Engineer: The target is a nuclear transport factor 2 family protein: MSSGRFSGTASPEEAVERQFDAYNRQALEEFLACFADSVELLVDGVTAASGKEALREIYGRQFAQAPVKATSLARLRQGEWIVDHERIDGPALPSMSVLALYRVRDGLIDQVQFLGQQVEA

The starting binder is a nanobody: EVQLVESGGGVVQPGGSLRLSCAASGFTISTRNLYWYRQAAGIERELIASINKEGTTKYVKSVKGRFTISRDNSENTMYLQMNSLRAEDTGLYYCATIREPVIGGIPDLHWGQGTLVTVSS

Predicted starting complex, target first:
């Protein structure tokens, strides 16, 4: 396999960046399009949501509440995985920080793990 | 079921004081971060004070030094002592806590119904 060549499939970095951009515009359908239909979302190792419709319900509620902005403080890649140290801020919501792990397959995120979530007082 | 009920609002002259209460049921406040928000007419709710699980407090600049957040774990109740009230403090005051489980970097809040504070001469 040639180093660095892709067959038009988004890299893990590109897939996560696309998701970040859609999130920061609160563009729900663009955001959801970044995920595989079979996506799983885990919080501290426990499944919190399965499938795109569960994500639509969760993020639909969040995007309707108030504007938020996610910032990547640090990002690492290992194979199919992106590890992100994220901060989420909003004028009407408490700030939040977390380690987010994204598994990217076929240009789509099919697993998200949130570890060590802290919500600012 | 998680519920928060605010009370203690009323009409007060500039320079006066009020103490707001937030009675919680369906959860134990000692394990939660707790927040006071206010909403003036035509403006989005704004976070004004917080107290974390460890008892650390934070305030926005416009209320720091005048308002004091506190809690009484034995009564499962949070308080906001408001001193040196000004006309711009007029608004609907809400208490809030983070909806659990926290899912995926998204602060999501349980709200009370609000208590009205009117500062007028």

What does the site look like?

Analyst: Target helix residues I58, Y59, R61 and Q62 adjoin hydrophobic strand residues I88, M96, V98 and F114. The nanobody's CDR3 reaches into this region, while its other CDRs and framework meet the target's P91–S95 loop and its tail, ending at A121. Numbering is sequential along each chain. All structures and binding effects here are computed, not measured.

Engineer: What does Y35I+D108Q do?

Analyst: This mutant is a poorer predicted binder than the start. In CDR1, Y35 touches target P94 and A121 and hydrogen-bonds to the E120 backbone; in CDR3, D108 forms a salt bridge with target R61. The substitutions remove the hydroxyl and charge involved, a plausible cost, though the mutant has no reliable pose.

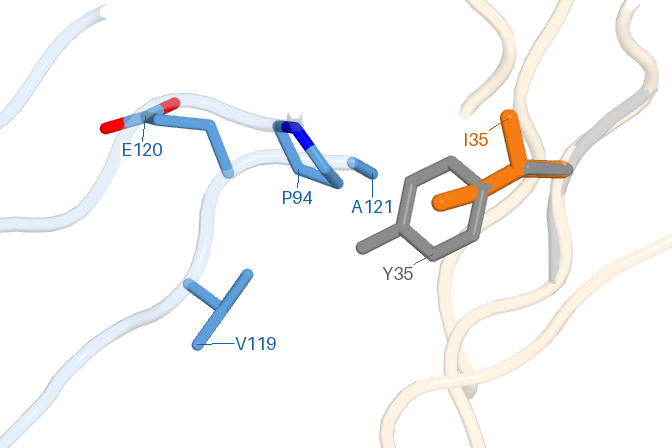
Y35I, overlaid on the earlier pose near target P94, E120 and A121, with the old side chain gray, the new one orange and target residues blue. Throughout, dashed lines are the polar contacts of just the one model drawn; the text follows the consensus of the predictions, so the two can differ.

Engineer: And S50Y+G105M?

Analyst: It is also a poorer predicted binder than the start. S50 in CDR2 hydrogen-bonds to the target's A121 backbone, and the G105 backbone in CDR3 to target Q117. Larger residues may crowd these spots, but the new contacts are uncertain.

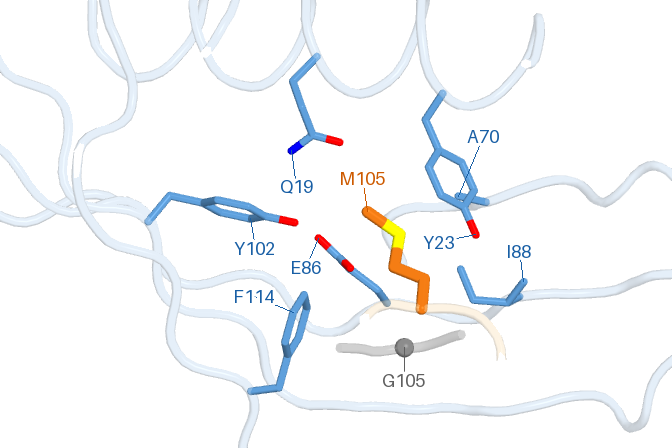
G105M among target Y23, I88 and F114.

Engineer: What about P101I+V102I+G104P+P107I, all in CDR3?

Analyst: That is a far better predicted binder and becomes the best design so far. The pose shifts. Where G104 offers a backbone hydrogen bond to target Q117, P104 rests against target M96, V98 and F114. I101 gains target M96, I107 covers L93 and P94 as well as M96, and I102 only grazes the target. Framework L47 adds a backbone hydrogen bond with target P91. Burying more hydrophobic surface probably helps, though no single substitution can take the credit.

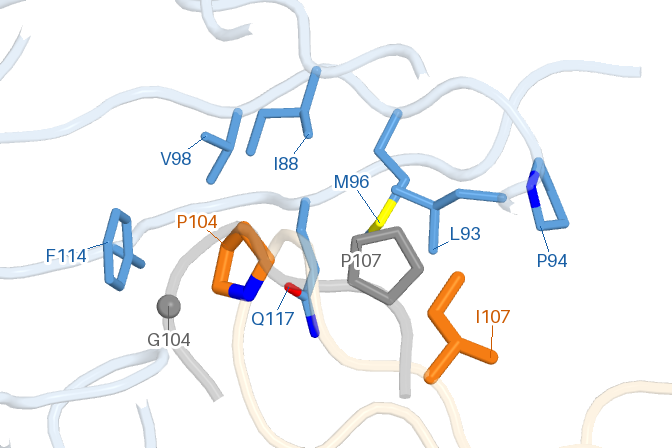
G104P+P107I with target L93, P94, M96, V98 and F114.

Engineer: Building on that, how does K58V+I106G fare?

Analyst: Predicted binding is about the same, so neither is kept. V58 in CDR2 touches target A121 as the lysine does. G106 gives up the isoleucine's packing against target I58 and Q62, and the contacts don't explain why that is tolerated.

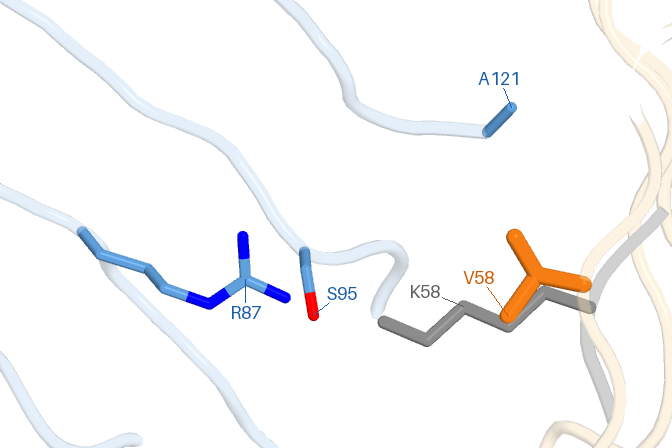
K58V near target S95 and A121.

Engineer: And I101L+P104D?

Analyst: This is a far poorer predicted binder, with no dependable pose. Both original residues touch target M96, and P104 also meets V98 and F114. A carboxylate would probably be costly to bury there.

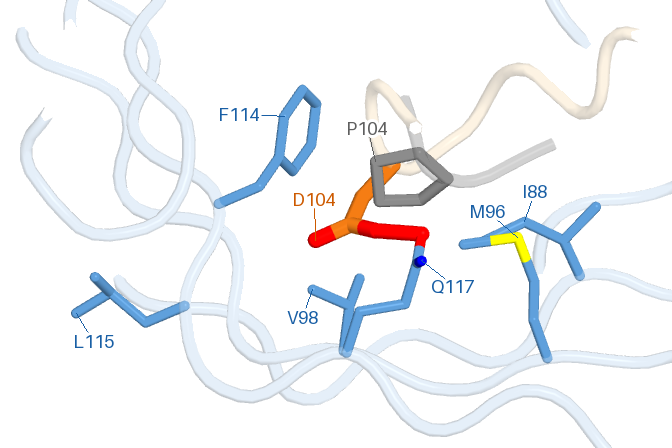
P104D beside target M96, V98 and F114.

Engineer: What comes of N33T+S50I+I102Y+P104F?

Analyst: A poorer predicted binder. F104 spreads further over the target's strands than proline, but I50 loses serine's hydrogen bond to target A121, T33 has no lasting contact, and Y102 only brushes target V43. Broader contact at one position does not guarantee a better design.

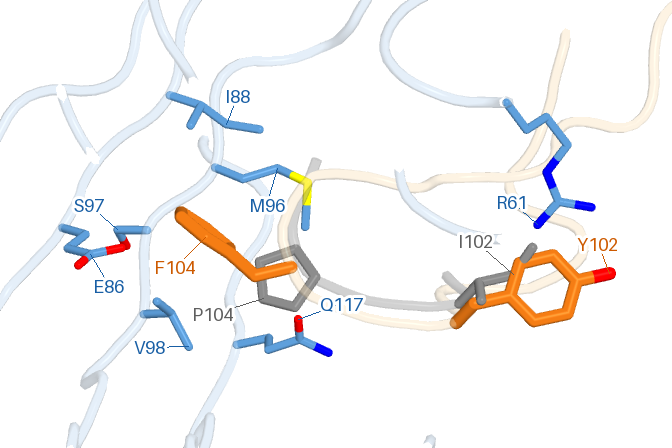
P104F+I102Y with target R61, I88, M96 and V98.

Engineer: How about N33M+T56L+K58M+I101M?

Analyst: The mutant is a much poorer predicted binder. In a shifted pose, M33 reaches target L93 and P94, and M101 adds a backbone hydrogen bond to target Q117. However, binder positions 56 and 58 leave target A121, Y35 leaves target P94, and framework Y37 leaves target A92. Those losses probably outweigh the gains.

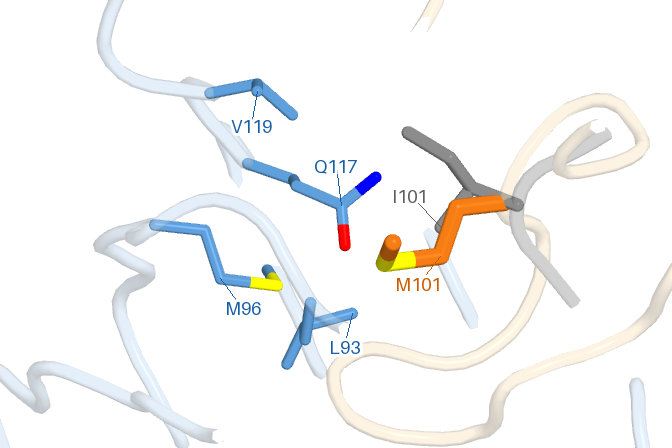
I101M near target M96 and Q117.

Engineer: And N33R+I107Y?

Analyst: Predicted binding is far poorer, and the pose is unresolved. N33 hardly meets target V119, whereas I107 lies against target L93, P94 and M96. Tyrosine may be too bulky there, or the arginine may be responsible.

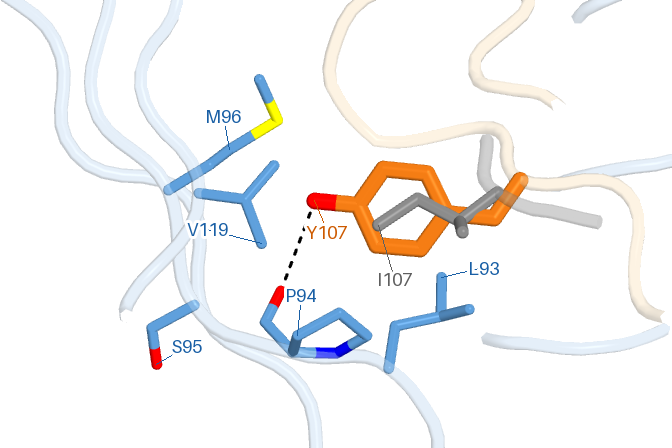
I107Y beside target L93, P94 and M96.

Engineer: What does N33E+I102W+I103W+P104Q give?

Analyst: A far poorer predicted binder that cannot be placed confidently. Binder positions 33 and 102 have little contact to lose, but I103 sits against target I58 and Y59, and P104 against the hydrophobic strands. Oversized rings and a polar amide may suit these surfaces badly.

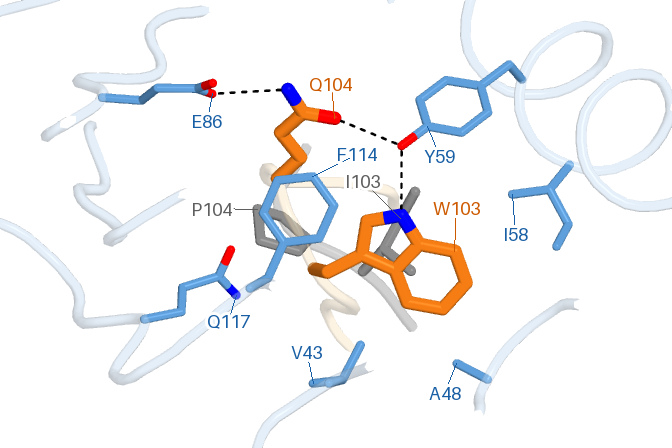
P104Q+I103W with target I58, Y59 and F114.

Engineer: And T31N+I106L?

Analyst: This is a better predicted binder, and both substitutions carry forward. CDR1 position 31 has no lasting contact either way. L106 keeps target Q62 and trades I58 for R61. Leucine branches further from the backbone, which may fit the aliphatic stems of those helix residues, though its effect isn't isolated.

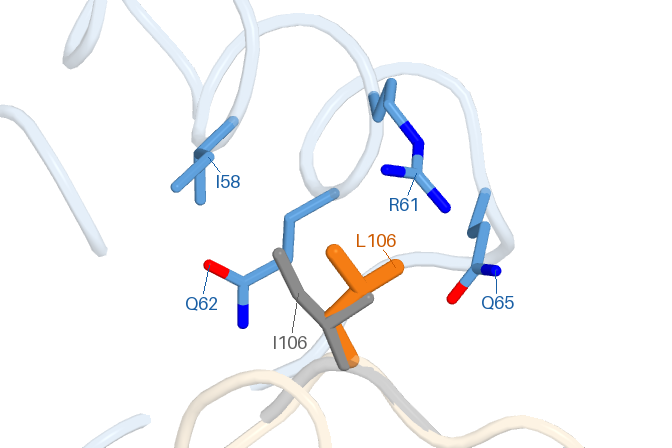
I106L beside target I58, R61, Q62 and Q65.

Engineer: What about N52L+L106T?

Analyst: It is a poorer predicted binder than the best design so far. L52 in CDR2 keeps the contact with target A121, while T106 replaces packing on target R61 and Q62 with a hydrogen bond to Q62. That bond may not repay the lost packing, and framework contacts with the target's loop also diminish.

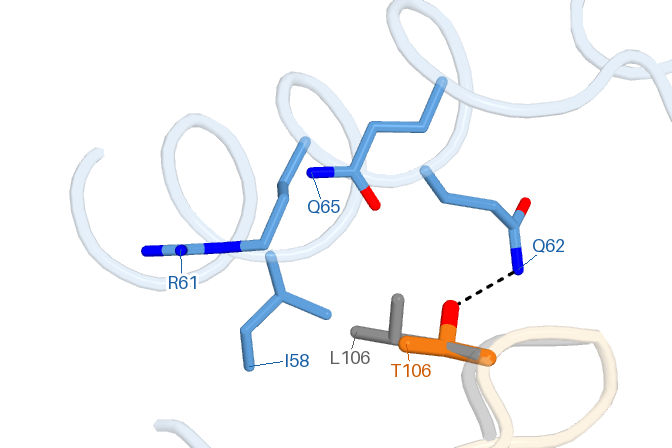
L106T near target R61 and Q62.

Engineer: How does E100R+L109F fare?

Analyst: It makes a better predicted binder and is now the best design so far. In CDR3, F109 reaches target L93, where leucine has no stable contact. The I107 backbone gains a hydrogen bond to target Q65, although I101 leaves target M96. The larger ring may extend the hydrophobic interface. Position 100 has no persistent contact before or after, but its charge reversal could still contribute.

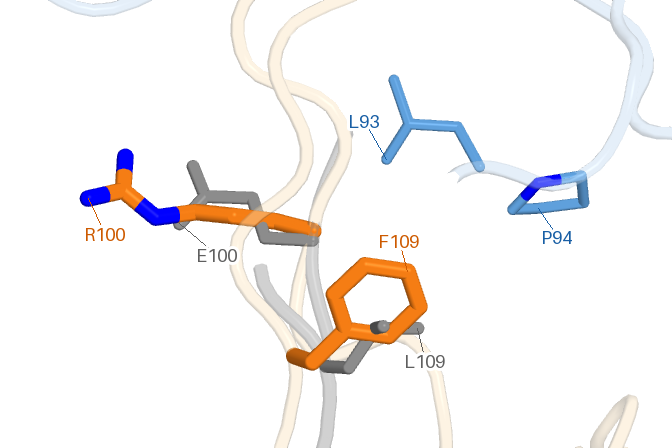
L109F+E100R with target L93 and P94.

Engineer: And I102L+P104I?

Analyst: It is a comparable predicted binder and isn't kept. I104 retains target I88, V98 and F114, adds M96 and S97, and makes backbone hydrogen bonds to Q62 and Q117. L102 loses the packing on target I58. Proline thus appears replaceable, at least in this pairing.

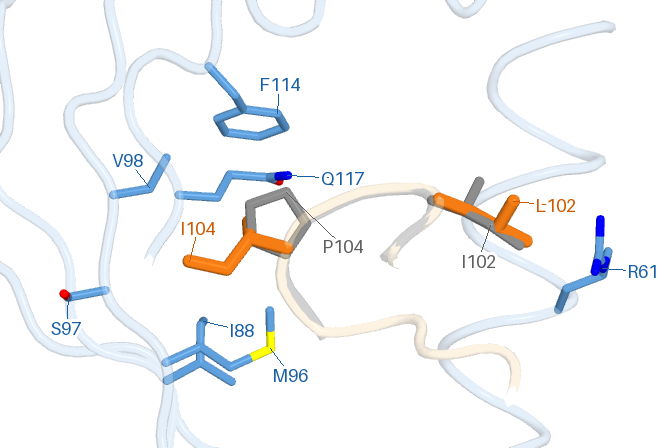
P104I+I102L with target R61, I88, V98 and F114.

Engineer: What happens with K58S+P104L+G105Y+L106Q?

Analyst: Predicted binding is much poorer. L104 still meets target V98 and F114, and Y105 gains packing on target Y23, Q62 and I88, though without glycine's backbone bond to Q62. S58 loses the salt bridge that K58 now makes with target E120, and Q106 only skims the helix that leucine covers. Any of these losses may matter.

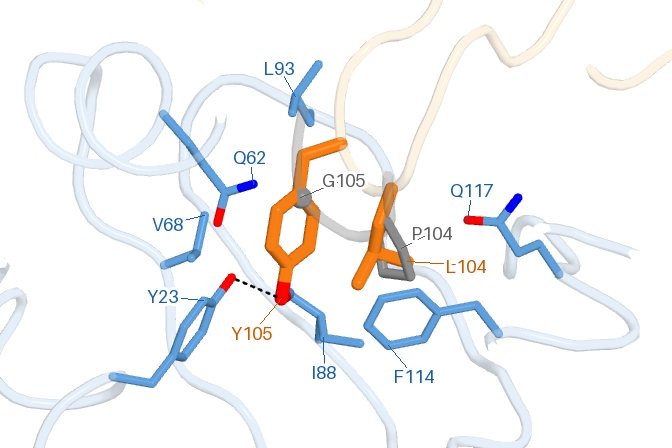
P104L+G105Y among target Y23, Q62, I88 and F114.

Engineer: And K58D+I98V+D108F+F109L?

Analyst: That mutant is a far poorer predicted binder. D58 replaces the salt bridge to target E120 with a like charge, which may repel it, and L109 loses target L93. Binder position 98 keeps target V119, while F108 gains only a glancing contact with target R61.

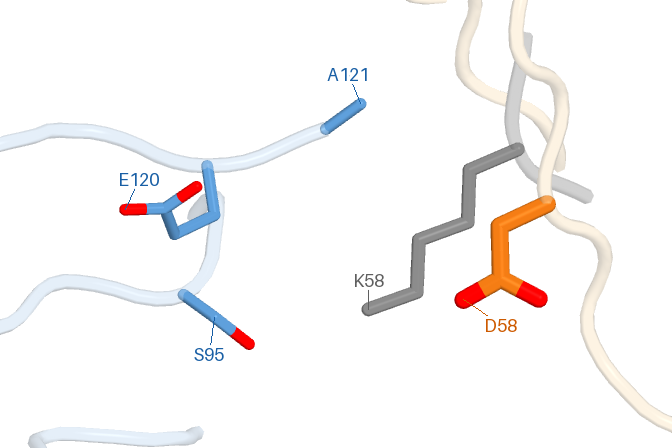
K58D near target E120 and A121.

Engineer: How about I102D+P104H+G105M+L106T?

Analyst: It too is a far poorer predicted binder, lacking a trustworthy pose. I102, P104 and L106 provide nonpolar contact with the target's helix and strands, and the G105 backbone bonds to target Q62. Making this stretch more polar while enlarging the glycine probably spoils its fit.

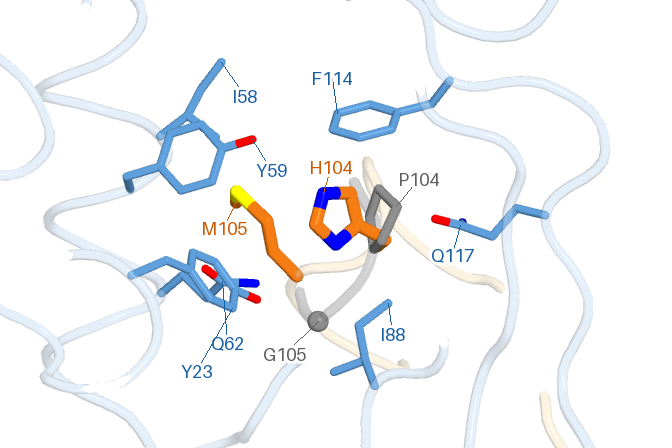
P104H+G105M among target Y59, Q62, I88 and F114.

Engineer: What does P104L+L106K do?

Analyst: The result is a much poorer predicted binder. L104 preserves packing on target I88, V98 and F114, but K106 loses leucine's contacts with target R61, Q62 and Q65. Repulsion between the lysine and target R61 is one possible cause.

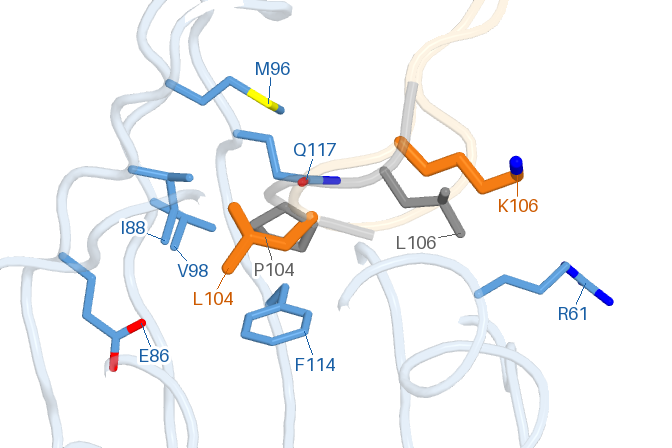
P104L+L106K with target R61, I88, V98 and F114.

Engineer: And N33I+I102D+P104I+L106S?

Analyst: Against the best design so far, it is a far poorer predicted binder. I33 settles onto target V119 and I104 covers the strands, but D102 leaves target I58, and S106 exchanges helix packing for a hydrogen bond to target Q62. Since P104I is tolerated alongside I102L, the polar substitutions are likelier causes.

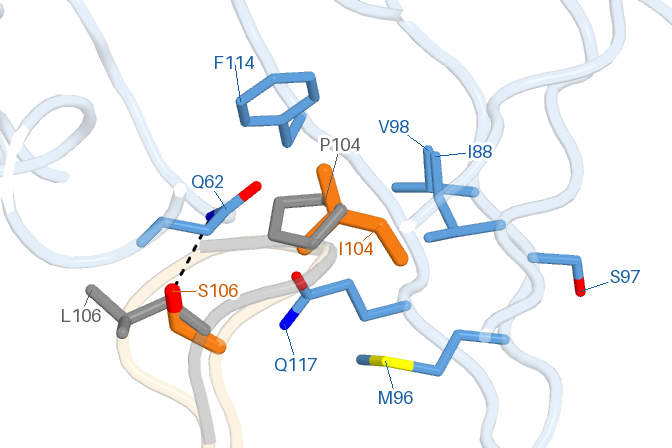
P104I+L106S with target Q62, I88, V98 and F114.

Engineer: Which design is best overall?

Analyst: The one carrying T31N+E100R+P101I+V102I+G104P+I106L+P107I+L109F, a far better predicted binder than the start, with a confidently modelled interface: EVQLVESGGGVVQPGGSLRLSCAASGFTISNRNLYWYRQAAGIERELIASINKEGTTKYVKSVKGRFTISRDNSENTMYLQMNSLRAEDTGLYYCATIRRIIIPGLIDFHWGQGTLVTVSS

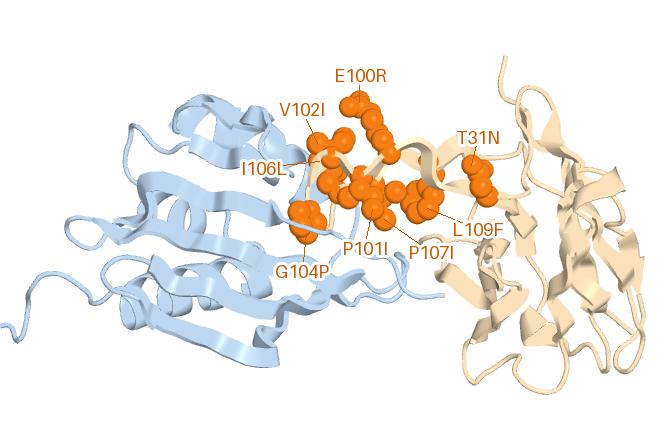
The final complex, with the target pale blue, the binder pale orange and side chains that differ from the start as orange spheres.

Engineer: So what does this target want from a binder?

Analyst: The predictions favor a hydrophobic CDR3. That means proline or isoleucine at 104 against target I88, V98 and F114; I102, I103 and L106 along the target's helix, with glycine at 105; and I107 and F109 around target L93. Outside CDR3, they favor keeping binder Y35, Y37 and L47 on the target's loop, S50 hydrogen-bonded to target A121, and K58 opposite target E120, although valine at 58 is tolerated in an earlier design.

They disfavor mutants with polar or charged residues at binder positions 104 or 106, bulky residues at 50 or 105, or weakened framework contacts. Because every mutant combines substitutions, these preferences for individual positions remain inferences.